# Fitting a nanobody to a MarR regulator

How can a binder grip a surface where oily side chains lie among charged and polar ones? It must cover the first while supplying hydrogen-bond partners for the second. Here the surface belongs to a DNA-binding MarR family transcriptional regulator from Hyphomicrobiales, and the binder is a nanobody.

Target: MTSGTSHWSKTDAALAGLLDQVTRNIHSSNHAADLYPAQWSALRYFAKAAPQHRSAIALARYQGIEPGPTARTVRTLVDKGFLENGGSLGRGRIRRVDVTEKGHQLLLADPINVMVEALASLDGEQKRALAEALERILGRLQSKKLQNQDGDGRGDADMPPSHPR

Starting nanobody: QVQLVESGGGLVQAGGSLRLSCAASGSISSILSMGWYRQAPGKERELVAAIGIRSGRTYYADSVKGRFTISRDNAKNTVYLQMNSLKPEDTAVYYCAALERSDVRIYWGQGTQVTVSS

Modelled complex:
Amino acid sequence: MTSGTSHWSKTDAALAGLLDQVTRNIHSSNHAADLYPAQWSALRYFAKAAPQHRSAIALARYQGIEPGPTARTVRTLVDKGFLENGGSLGRGRIRRVDVTEKGHQLLLADPINVMVEALASLDGEQKRALAEALERILGRLQSKKLQNQDGDGRGDADMPPSHPR
Amino acid sequence: QVQLVESGGGLVQAGGSLRLSCAASGSISSILSMGWYRQAPGKERELVAAIGIRSGRTYYADSVKGRFTISRDNAKNTVYLQMNSLKPEDTAVYYCAALERSDVRIYWGQGTQVTVSS
């Protein structure tokens, strides 16, 4: 709190501003089917997850949040017809969740698609550097979040996902 | 209201190719994605391929990956399904489908028969 937070690099502040602008642009027209960012994130997760990871508990682990809030997000997507409950995983203790065909069609209009297209213009070296930087930033943000969880008393499920991917 | 008109179905030998077309008209500004479902006798209708109208991103069922290609006209009113290396199990009625923005309502075409003989 004293060092490192007293003086921001002009470059660091400018980059933070750019990341903020990128995030805002991803979601500026994101009201297709009235889904919130957390719901889009869950739908993306299930569309890409390997069969053994298609559960609300695995999604919660992936997002670094509590299972209760994640289960509510999944329930909402099931009610809207974009996810469906399937059989069991493992020894039958975990309910499998799959993306419906309607959910797959909806994902083609996912607001993140604009960002995916924008990233396609970068070369491989730029993509590798960006990926490394984002992973470091995400790790630090999630470490700070974990340090605050017991002190806050609030659940992350009532908030949008802390990271888009 | 969205109206969908399919064309291009028919009879083809196994290993052959066929191209389906679907033209959309009416209130098309609300369409998020268009695609093709198919229904074989005694089976449930299944999504085969779809394309996002703005994004151009595509989805393919595992059974058709590498053989079918969905594309769209720059005018954004017509989508095509190029079906190569056709197999007898591809025999079905193929339905054009358009996913609508607000209530995620699906509009359906009347269907076109594709028959693949060995």

All structures and outcomes here come from computation, and none from experiment. Numbering runs sequentially along each chain, without an antibody scheme. Mutations are always in the nanobody, and each design is compared with the baseline, the best so far.

## Design 1

Q: Ser33 in CDR1 hydrogen-bonds to target Gln105 and packs on target Leu108. What does S33G do?

A: It is predicted to impair binding greatly, leaving no reliable pose. Glycine lacks the hydroxyl that probably anchors this loop.

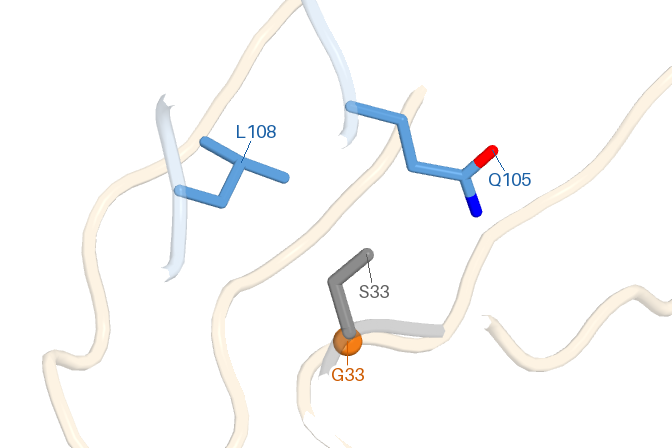
S33G by target Gln105 and Leu108, with old side chains gray, new ones orange and target residues blue. Dashes in these pictures mark polar contacts in a single prediction; the text follows the consensus of the predictions, so the two can differ.

## Design 2

Q: Leu32 contacts target Ala32 and Ala109, Ile51 grazes target Leu108, and Leu99 rests on target Lys102, Gln105 and Leu106. How does L32E/S33G/I51V/L99I fare?

A: Predicted binding is severely impaired, with no dependable pose. S33G alone does as much, so the others cannot be judged.

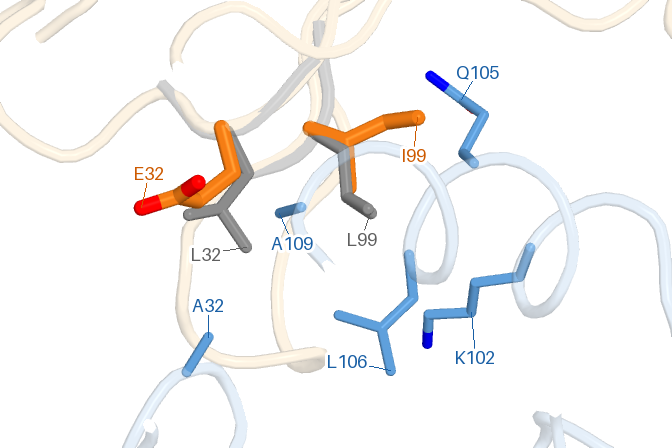
L32E/L99I overlaid on the baseline pose, near target Ala32, Leu106 and Ala109.

## Design 3

Q: Ile28 in CDR1 has no lasting target contact. Does I28V matter?

A: It is predicted to improve binding and joins the baseline. Val28 makes no steady contact either, so contacts do not explain the gain.

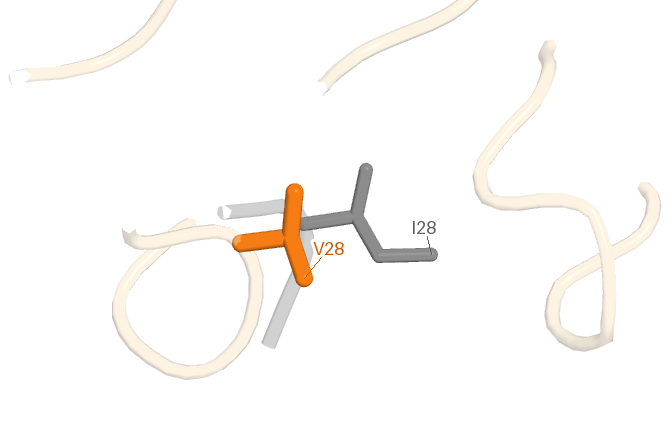
I28V, with no target residue close enough to draw.

## Design 4

Q: In CDR2, Arg54 brushes target Glu117 and Tyr59 lies against target His104 and Leu108. What follows from S33I/R54K/Y59W/L99P?

A: The combination is predicted to impair binding sharply, and its placement is uncertain. Losing the Ser33 hydroxyl or constraining CDR3 with proline could be responsible.

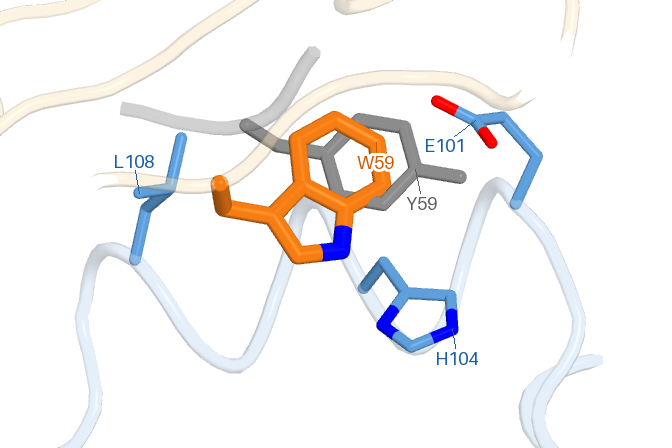
Y59W by target Glu101, His104 and Leu108.

## Design 5

Q: Gly52 skims target Leu108, Arg101 skims target Ala32 and Ala33, and Ile106 packs on target Lys102. What about V28I/G52P/R101Y/I106Q, which also restores Ile28?

A: Expected binding is heavily impaired, and no clear pose emerges. Proline may distort CDR2, but no mutation can be singled out.

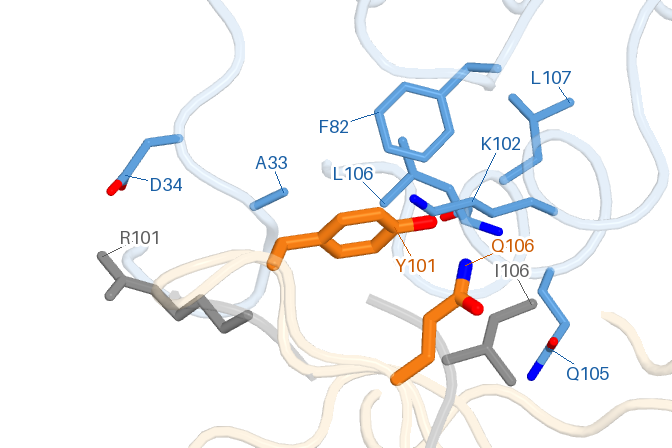
R101Y/I106Q overlaid on the baseline pose, near target Ala33, Asp34 and Lys102.

## Design 6

Q: Arg105 in CDR3 makes no persistent target contact. What does R105Y bring?

A: It is predicted to impair binding greatly, with no trustworthy pose. Contacts offer no explanation, though the arginine might support the loop's shape.

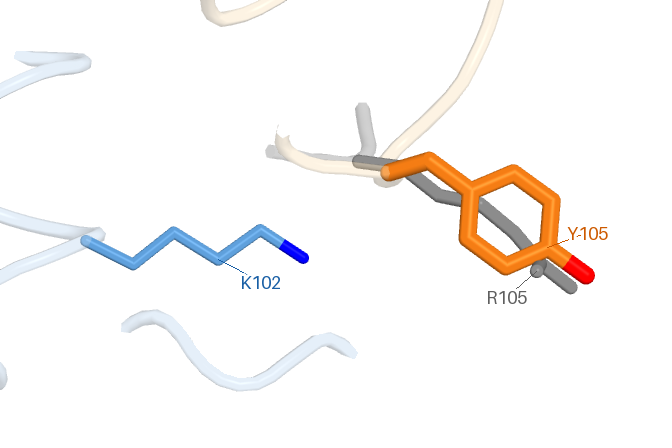
R105Y overlaid on the baseline pose, near target Lys102.

## Design 7

Q: S33A/R54S/R101Y/I106T alters the serine bonded to target Gln105, two arginines at the rim, and the isoleucine on target Lys102. What happens?

A: Binding is predicted to be badly impaired, and the pose is unresolved. The missing Ser33 hydroxyl is one suspect among several.

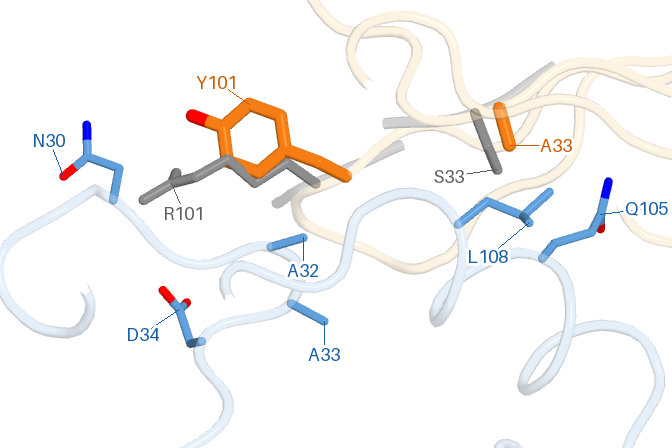
R101Y/S33A by target Asp34, Gln105 and Leu108.

## Design 8

Q: Ala97, at the base of CDR3, only just reaches target Gln105. How does A97L fare?

A: It is predicted to impair binding severely, leaving no convincing pose. Leucine probably crowds the space that the glutamine occupies.

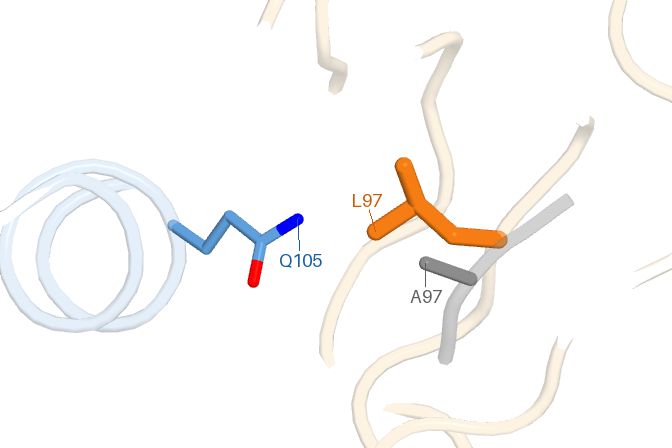
A97L by target Gln105.

## Design 9

Q: S33R puts a long, charged side chain where serine bonds to target Gln105. With what result?

A: Predicted binding is greatly impaired, without a settled pose. Arginine can donate hydrogen bonds, but seems too long to reproduce serine's close fit.

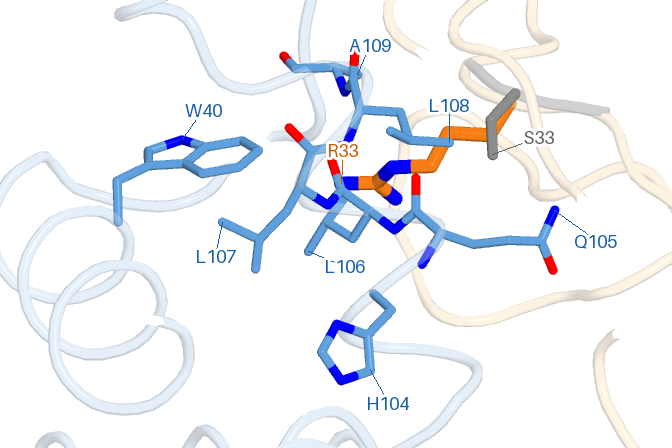
S33R overlaid on the baseline pose, near target Gln105 and Leu108.

## Design 10

Q: L32I/S33A/R54S/R101Y changes the CDR1 residues on target Ala109 and Gln105, plus both rim arginines. What is the effect?

A: It is predicted to impair binding sharply, with no reliable placement. It shares S33A/R54S/R101Y with design 7, so the cause may lie there.

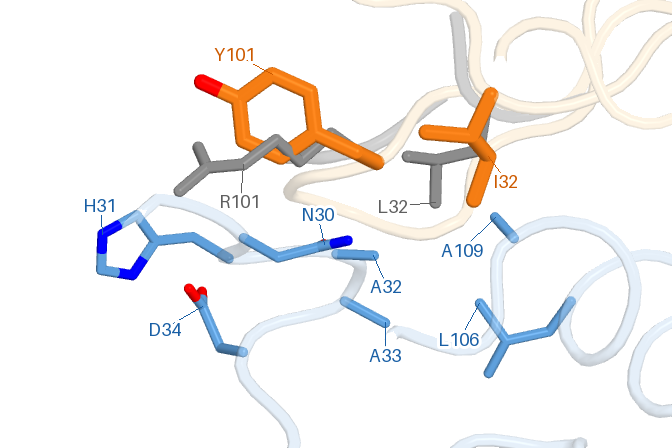
L32I/R101Y by target Ala32, Asp34 and Ala109.

## Design 11

Q: With Val28 now present, what does S33G do to the design when it removes that partner of target Gln105?

A: Again it is predicted to impair binding greatly, and the pose is doubtful. Val28 apparently cannot make up for the hydroxyl.

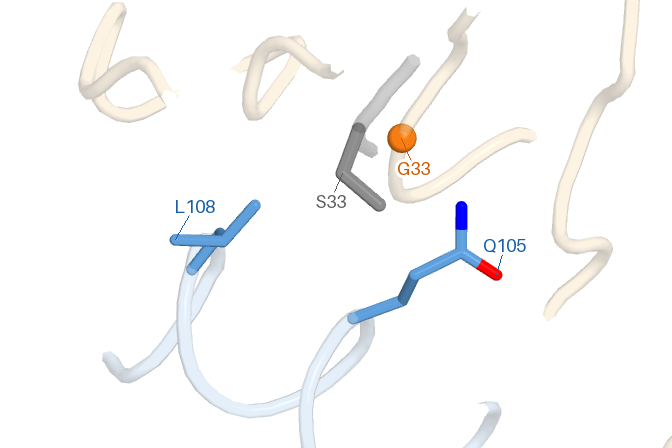
S33G by target Gln105 and Leu108.

## Design 12

Q: Arg54 has only a glancing contact with target Glu117. What does R54G change?

A: Predicted binding stays about level, and the baseline stands. Gly54 has no steady contact, suggesting that the arginine contributes little here.

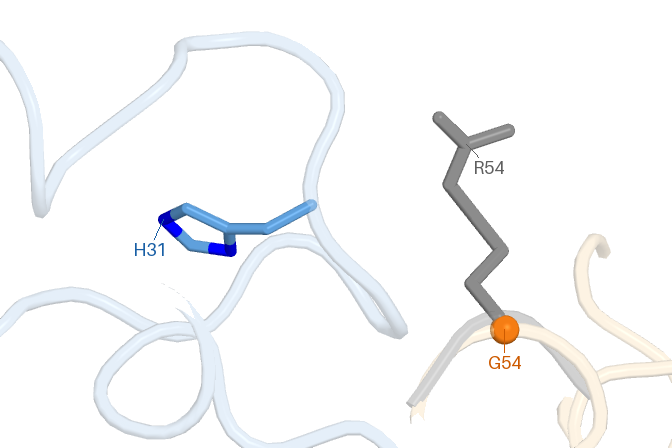
R54G by target His31.

## Design 13

Q: Val104 in CDR3 packs on target Ala33, Phe82 and Lys102, and its backbone hydrogen-bonds to that lysine. What does V104L do?

A: It is predicted to improve binding and is carried forward. Leu104 keeps the backbone bond, while its packing centers on target Phe82. The longer side chain may fit the aromatic ring better.

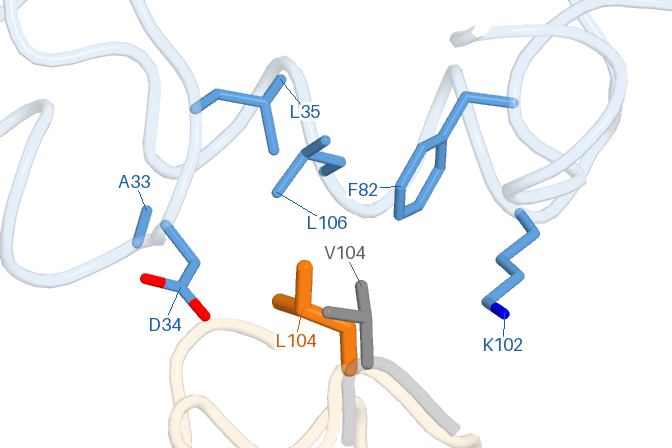
V104L by target Ala33, Phe82 and Lys102.

## Design 14

Q: Leu32 now rests on target Ala109, Tyr59 on target His104 and Leu108, and Ile106 on target Lys102, while Ser102 has no steady partner. How does L32I/Y59M/S102H/I106L fare?

A: The set is predicted to improve binding and becomes the baseline. Ile32 also reaches target Ala33, Met59 and Leu106 keep their predecessors' partners, and His102 hydrogen-bonds to target Asp34.

Elsewhere, the backbones of Ser33 and Ala97 gain bonds to target Gln105, and Arg101 pairs backbone to backbone with target Asp34. Ser33 stops packing on target Leu108, as does Leu99 on target Gln105. The richer polar network may explain the gain, but no single mutation can be credited.

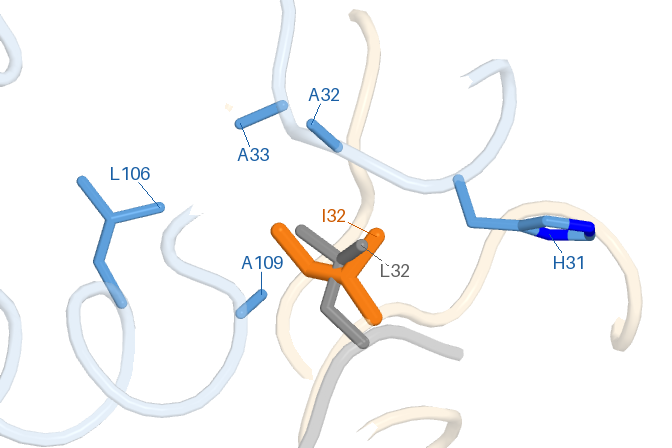
L32I by target Ala32, Ala33 and Ala109.

## Design 15

Q: Ala50 grazes target Gln105 and Leu108, Arg101 now forms a salt bridge with target Asp34, and Leu104 contacts target Lys80 and Phe82. What comes of S33A/A50E/R101K/L104R?

A: Binding is predicted to be severely impaired, with no credible pose. Lost hydrogen bonds or new charges beside oily target residues could each contribute.

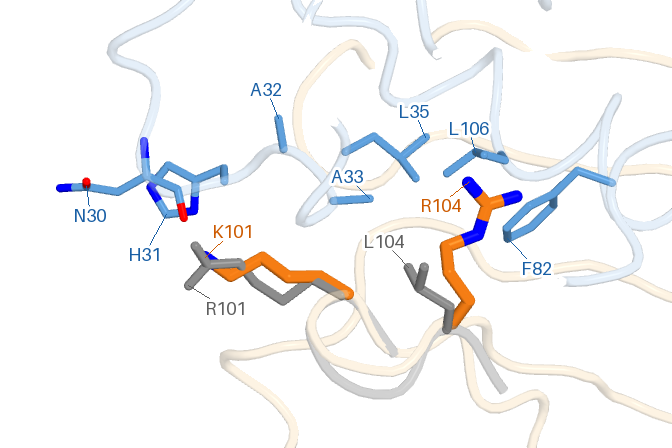
L104R/R101K overlaid on the baseline pose, near target Asn30, Ala32 and Phe82.

## Design 16

Q: Arg57 in CDR2 hydrogen-bonds to and packs on target Asn113. What does R57Y do?

A: It leaves predicted binding essentially unchanged and is not kept. Tyr57 retains the packing without the bond, so that bond seems dispensable.

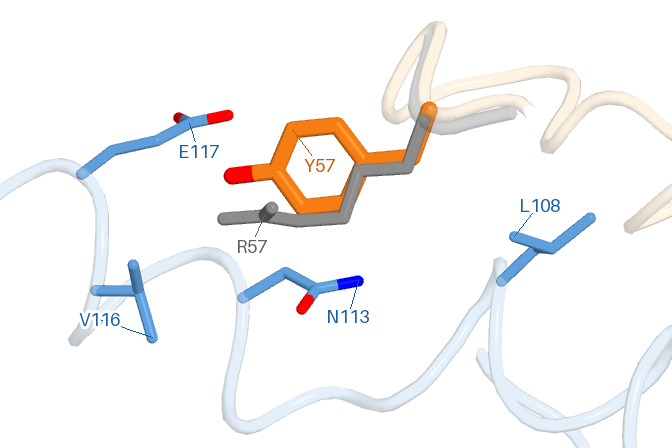
R57Y by target Leu108 and Asn113.

## Design 17

Q: The backbone of Ala97 now hydrogen-bonds to target Gln105. What happens with A97Q?

A: It is predicted to impair binding greatly. Gln97 bonds to target Gln105, but the backbone-mediated bonds between Ser33 and that residue disappear, as does the backbone pairing of Arg101 with target Asp34. As with leucine, extra bulk probably disturbs the fit.

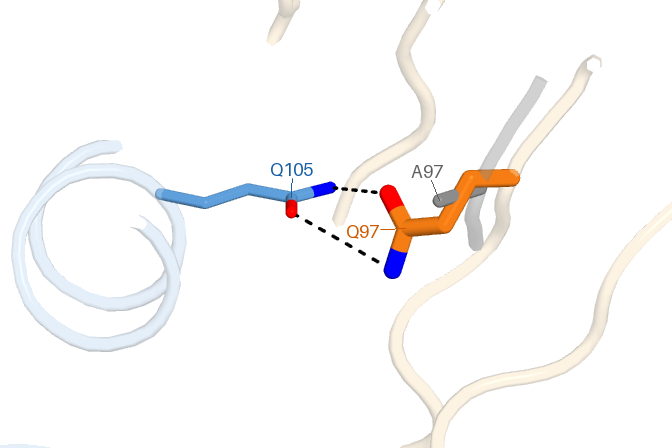
A97Q by target Gln105.

## What this target wants

Design 14 is the best overall, carrying I28V/L32I/Y59M/S102H/V104L/I106L. It has a confidently modelled interface and is predicted to improve binding greatly over the start.

Final nanobody: QVQLVESGGGLVQAGGSLRLSCAASGSVSSIISMGWYRQAPGKERELVAAIGIRSGRTMYADSVKGRFTISRDNAKNTVYLQMNSLKPEDTAVYYCAALERHDLRLYWGQGTQVTVSS

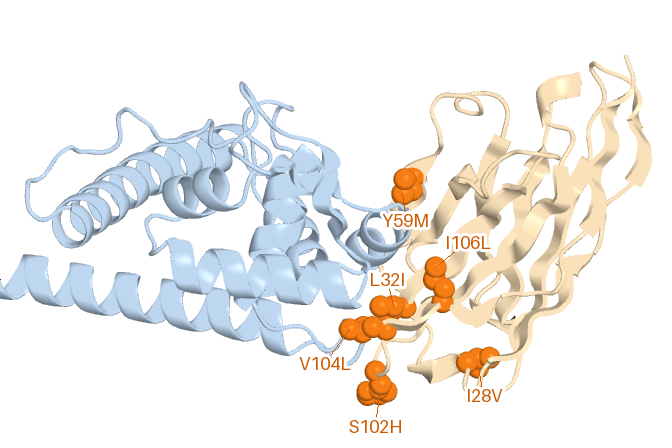
The final complex, with the target pale blue, the binder pale orange and changed side chains as orange spheres.

The predictions favor a close polar fit around target Gln105, supplied by the binder's Ser33, framework Tyr37 and the backbone of a small Ala97. At target Asp34, the favored design offers Arg101 and His102 as hydrogen-bond partners, with the arginine adding an opposite charge.

Around these, the predictions favor nonpolar packing: Leu104 and Leu99 on target Phe82, Ile32 on target Ala33 and Ala109, Met59 on target His104 and Leu108, and Leu106 on target Lys102. Binder positions 54 and 57 each tolerate the single substitution tried there.

The predictions argue against replacing Ser33, enlarging Ala97 or turning Arg105 into tyrosine. That last result, like the preference for Val28, shows that residues without steady target contacts can still matter.